# Reading a minibinder interface with glyoxalase

The target is a glyoxalase from Actinomycetes.

Target sequence: MRLHHIQISMPCGQEAEARRFYAEALGLQEVEKPPSLSGRGGCWFRAYDGDVITAEIHLGVEDPFAAAKKAHPGLVCGTTEELVSVAWRIERNGYDVSWVERDTFEGYARFHARDGFGNRVEVMTPRTETAEELSR

Starting binder sequence: STEARLKAIMADKGLSKEEKLQKISAALEDFYIEQVRRYGEEEAKETGKDLTHIVEAFRVLIENDAPNPGPVISEMMGDFN

Modelled complex:
Amino acid sequence: MRLHHIQISMPCGQEAEARRFYAEALGLQEVEKPPSLSGRGGCWFRAYDGDVITAEIHLGVEDPFAAAKKAHPGLVCGTTEELVSVAWRIERNGYDVSWVERDTFEGYARFHARDGFGNRVEVMTPRTETAEELSR
Amino acid sequence: STEARLKAIMADKGLSKEEKLQKISAALEDFYIEQVRRYGEEEAKETGKDLTHIVEAFRVLIENDAPNPGPVISEMMGDFN
């Protein structure tokens, strides 16, 4: 069993704002929704390793909207340099990045960010020793 | 340039992690002081905010032993060239 996707909520009519965070800032690729779902609003985003989908996030419209208090996706990137690059790009696009929890998950470095709706996203990379263990 | 100075510090195999962070912080402080001298404190205000994020980025790069920090240093410092 593996995770196929996570759905998170967005306000109606805010797809452009979702794209600014999830595509431009975070760096996911927007994908077309299936025709059977095209009338519902929202937008879908993927991460890839080559041709392999490694993460998929579905922004779905919820009315009334409220950002989840604790629920959030956690994404893994391959290198510390990538983690820093993604954090910098998020900040340069005007979004909050927090390193307060950088060291509190053993074996990883991480940051938390918030999208334009207040949804939390966590991005992490394994430290050198952890990365070597996972690559076996 | 500040970018070249930061890259040289990160590449210096003779420095401990603590020494690298101290020298990085000093280089960024020197850059901020020069921005204030050239543009005034009000104009340099956004630069000061950016530099606090850049210090945290360097801390992550140092503590996690990032082997190839050059490109991301160029990315971060490119906005100030």

Every structure and every effect on binding described here comes from computation, not experiment.

## Charged and polar contacts around target W88

The first variant changes binder D to A at position 79, and predicted binding improves. On binder helix 4, D79 forms a salt bridge with target R92, whereas alanine only grazes R92 and W88. The contacts do not explain the gain, although binder D50 also pairs with R92, so a second acid may be unnecessary. A79 joins the parent sequence, the best design so far, against which each variant is compared.

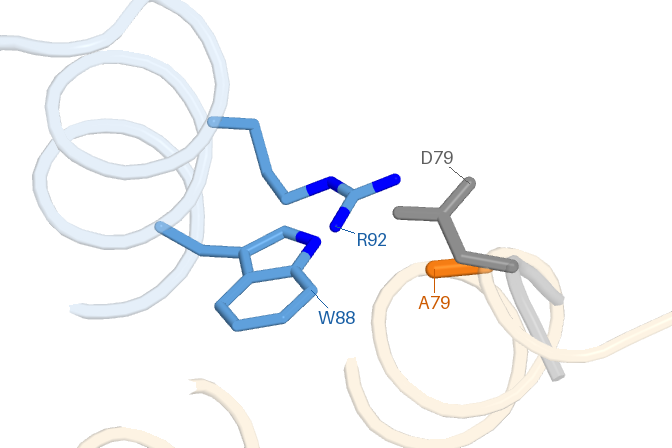
D to A at position 79 beside target W88 and R92, with the old side chain gray, the new one orange and target residues blue. Only one of the repeated predictions is pictured each time, with dashes for its possible hydrogen bonds; the text goes by what most predictions agree on, which may be fewer bonds.

With H to Q at position 53, binding is expected to fall sharply. H53, on helix 3, rests against target E91 and hydrogen bonds to it. Glutamine keeps no lasting contact, and the binder docks differently. Being able to donate a hydrogen bond is apparently not enough here.

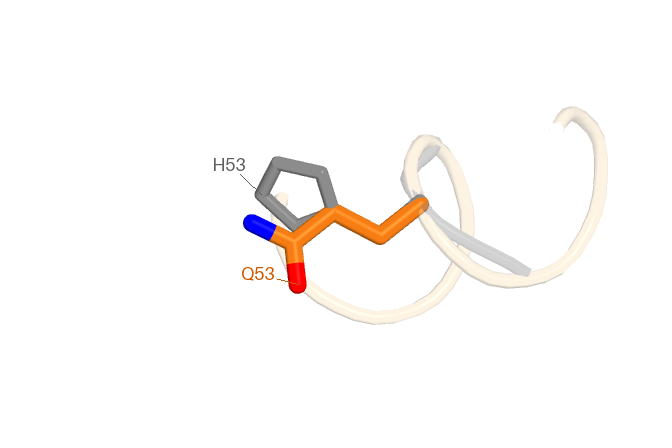
H to Q at position 53, with the old binder overlaid on the new pose and no target residue near enough to draw.

## Helix 3 and the following loop

The variant with V to E at position 60 is predicted to be a far weaker binder than its parent. V60 nestles against target V84, W99 and R102; with glutamate, no reliable binding arrangement emerges. Burying a charge in this largely nonpolar patch probably costs more than nearby R102 can repay.

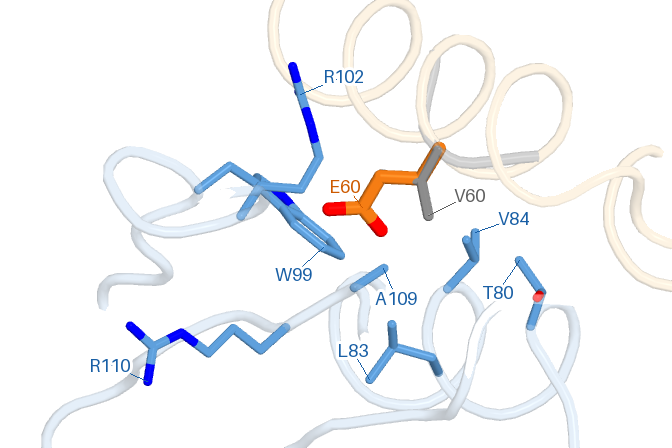
V to E at position 60, overlaid on the parent's pose among target T80, L83, V84, W99, R102, A109 and R110.

For A to S at position 57, computed binding is much weaker. Alanine only brushes target V84, and serine has no persistent contact. So slight a contact hardly explains the loss, but a hydroxyl may be poorly tolerated on this nonpolar face, and serine also favors helices less.

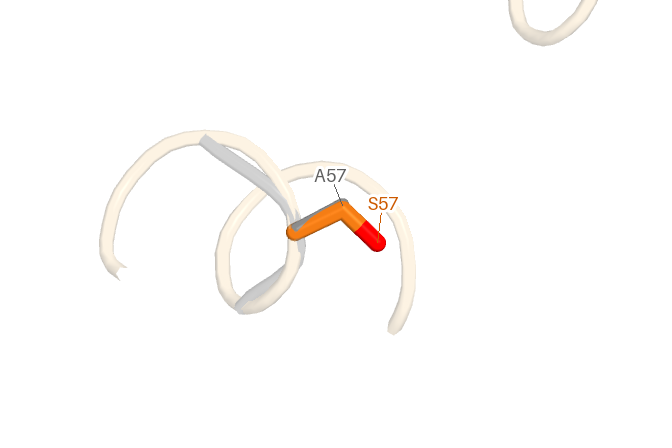
A to S at position 57, with the old binder overlaid on the new pose and no target residue within drawing range.

The variant with A to S at position 66 roughly keeps the parent's predicted strength. This loop alanine lies against target T80 and E81, while serine hydrogen bonds to E81. The trade appears even, and the parent retains alanine.

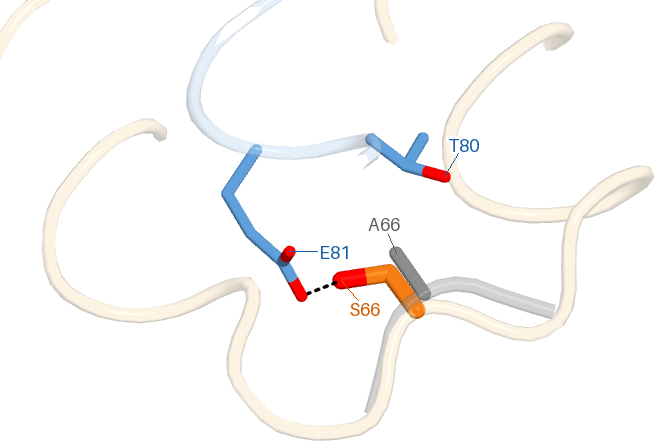
A to S at position 66 beside target T80 and E81.

Changing L to T at position 61 makes modelled binding much weaker. Leucine reaches from helix 3 to target E81 and V84, and the threonine variant cannot be placed with confidence. A shorter, more polar side chain probably leaves that surface poorly covered.

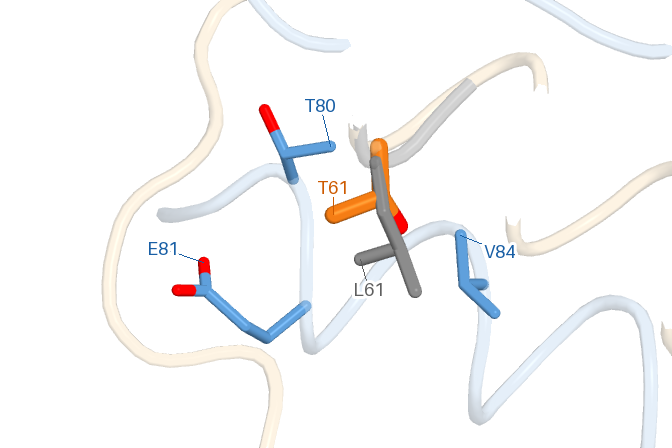
L to T at position 61, overlaid on the parent's pose near target T80, E81 and V84.

## Along the target helix

For E to K at position 75, the prediction is weakened binding. Both side chains extend from helix 4 to hydrogen bond with target S85 and lean on W88. Lysine, however, brings a positive charge close to target R89, making repulsion the likely cause.

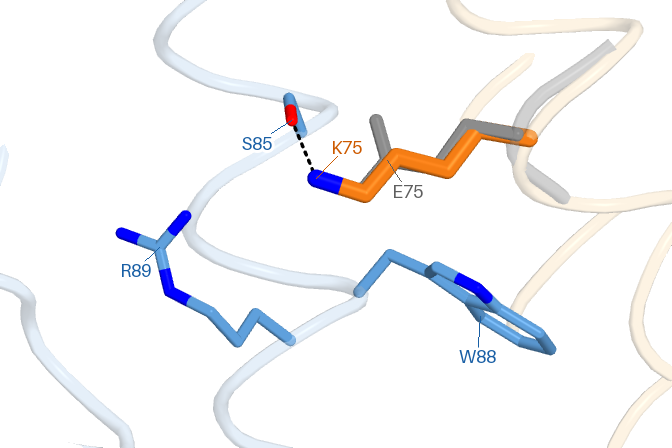
E to K at position 75 with target S85, W88 and R89.

With V to S at position 72, binding is expected to decrease greatly. Valine, also on helix 4, sits against target V84 and S85. Serine hydrogen bonds to S85 and the E81 backbone, but binder M76 loses its contact with V84. The new bonds seem a poor replacement for nonpolar packing.

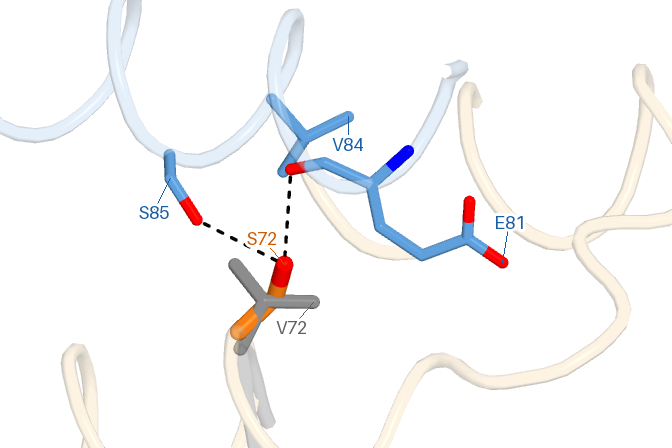
V to S at position 72 with target E81, V84 and S85.

The variant with D to S at position 50 is predicted to bind about as well as its parent. This helix 3 position stays against target W88 but gives up its salt bridge to R92, suggesting that the charge pair contributes little overall. The parent keeps D50.

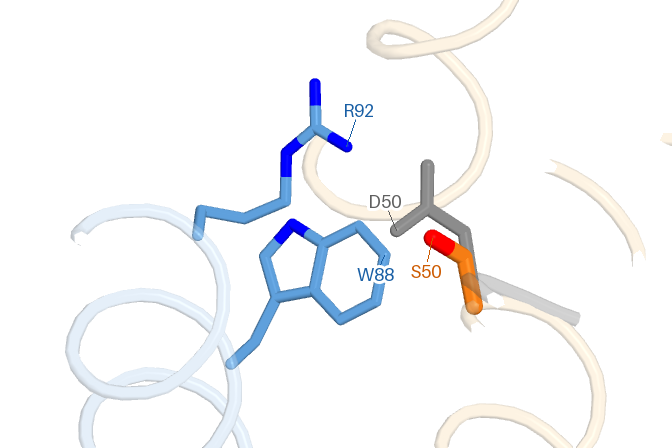
D to S at position 50 beside target W88 and R92.

## Where helix 3 meets the loop

For E to A at position 63, computed binding is far weaker than the parent's. E63 makes only glancing contact with target R127, yet the alanine variant finds no dependable pose. Longer-range charge attraction may matter, but the direct contacts do not account for the loss.

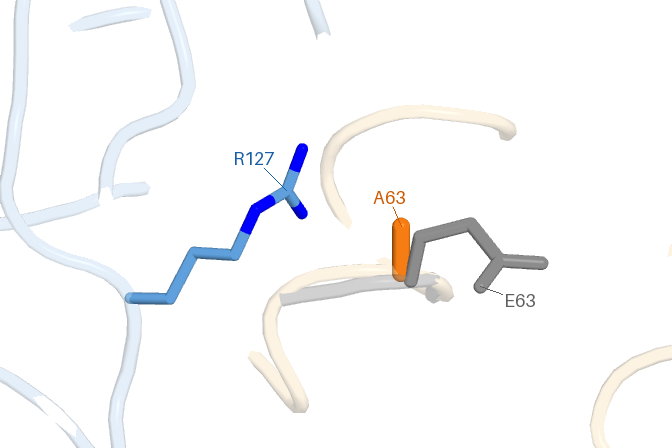
E to A at position 63, overlaid on the parent's pose near target R127.

The variant with A to G at position 66 loses much of its predicted strength. Without the methyl group, contact with target T80 and E81 becomes marginal. Binder E56 also loses its packing against target W99, as does binder V60 against R102. A looser loop may let helix 3 shift.

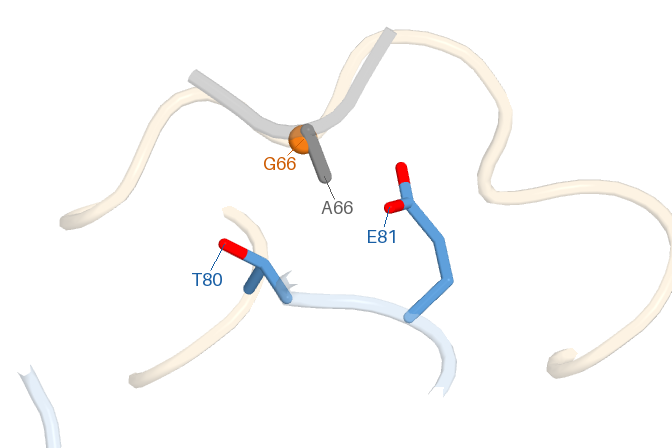
A to G at position 66 beside target T80 and E81.

Changing N to G at position 64 makes little difference to modelled binding. Asparagine lies against target T80 and R127 and hydrogen bonds with T80, P126 and T128, whereas glycine merely skims T80 and R127. These bonds may do little more than replace bonds to water. N64 stays.

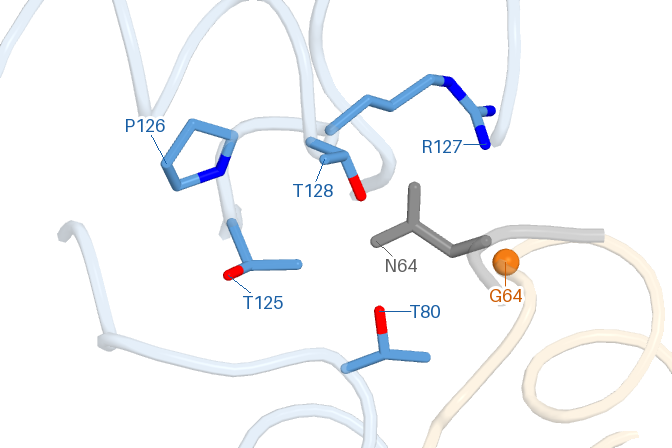
N to G at position 64 with target T80, T125, P126, R127 and T128.

For D to E at position 65, predicted binding is essentially unchanged. The loop aspartate sits near the like charge of target E129. Glutamate has no consistent target contact, while binder L61 gains one with T80. Neither change brings a clear net benefit, and D65 stays.

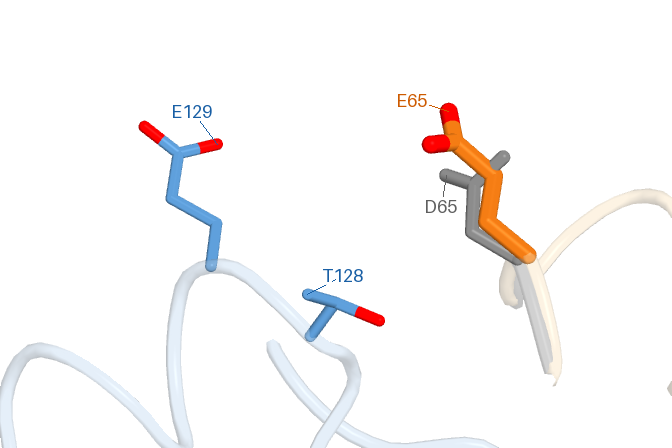
D to E at position 65 near target T128 and E129.

With A to R at position 66, binding is expected to drop steeply. Arginine preserves the packing against target T80 and E81 and adds a salt bridge to E81, so the contacts do not explain the result. Since serine is tolerated and glycine is not, this position seems to need a side chain, but a small one.

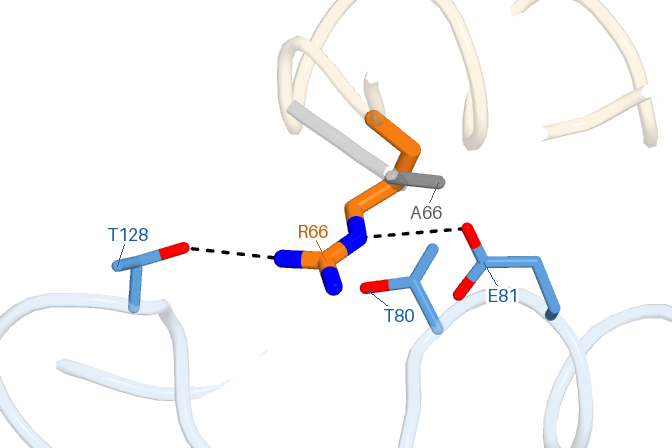
A to R at position 66 with target T80, E81 and T128.

## The flanks of helix 3

The variant with R to W at position 59 is predicted to bind much like its parent. Arginine touches target R102 despite their shared charge; tryptophan removes that pairing and lies against R102 and D103. The repulsion may be mild at this site, and R59 is retained.

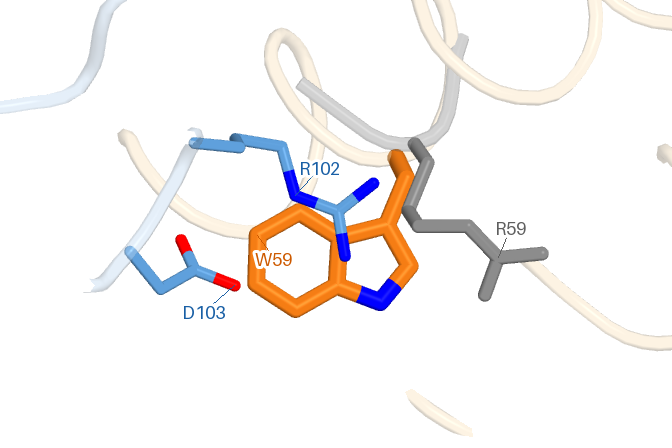
R to W at position 59 beside target R102 and D103.

For H to R at position 53, computed binding is stronger than the parent's. Arginine still rests against target E91, though without histidine's hydrogen bond. Binder V60 also loses contact with R102, and binder N64 loses its hydrogen bond to T80. The contacts leave the gain unexplained, but a positive charge near E91 could help, which would fit the poor showing of neutral glutamine. R53 is carried forward.

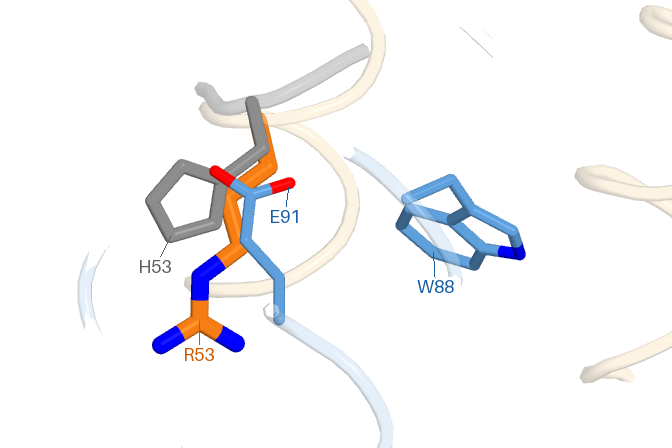
H to R at position 53 beside target W88 and E91.

## What the target wants

The best design combines D to A at position 79 with H to R at position 53. It is predicted to bind better than the starting design, with a confidently modelled interface.

Final binder sequence: STEARLKAIMADKGLSKEEKLQKISAALEDFYIEQVRRYGEEEAKETGKDLTRIVEAFRVLIENDAPNPGPVISEMMGAFN

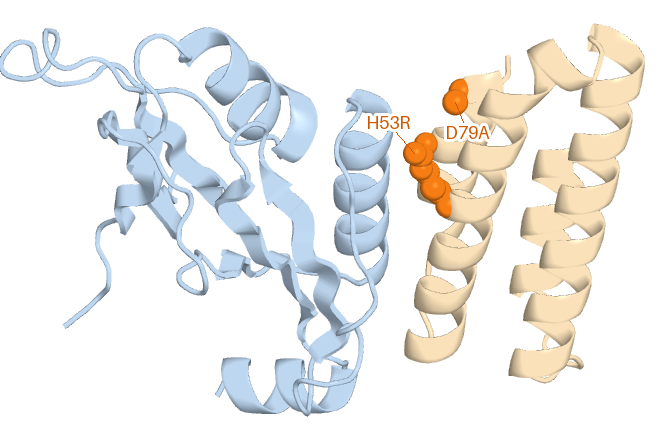
The final complex, with the target pale blue, the binder pale orange and the substituted side chains R53 and A79 as orange spheres.

The predictions favor a nonpolar center, with binder V60, L61 and V72 gathered around target V84, and a small alanine at 57. Each polar replacement tried at these positions is strongly disfavored. Binder I54 and M76 cover target W88, though neither is tested by substitution.

Around that center, the predictions favor arginine at binder position 53 near target E91, glutamate at 63 and 75, alanine or serine at 66, and alanine over aspartate at 79. Positions 50, 59, 64 and 65 each tolerate the one alternative tried. The changes to avoid include glutamine at 53, alanine at 63, glycine or arginine at 66, and lysine at 75 beside target R89. On this surface, an added hydrogen bond or salt bridge is no guarantee of stronger predicted binding, especially when it comes at the expense of nonpolar packing.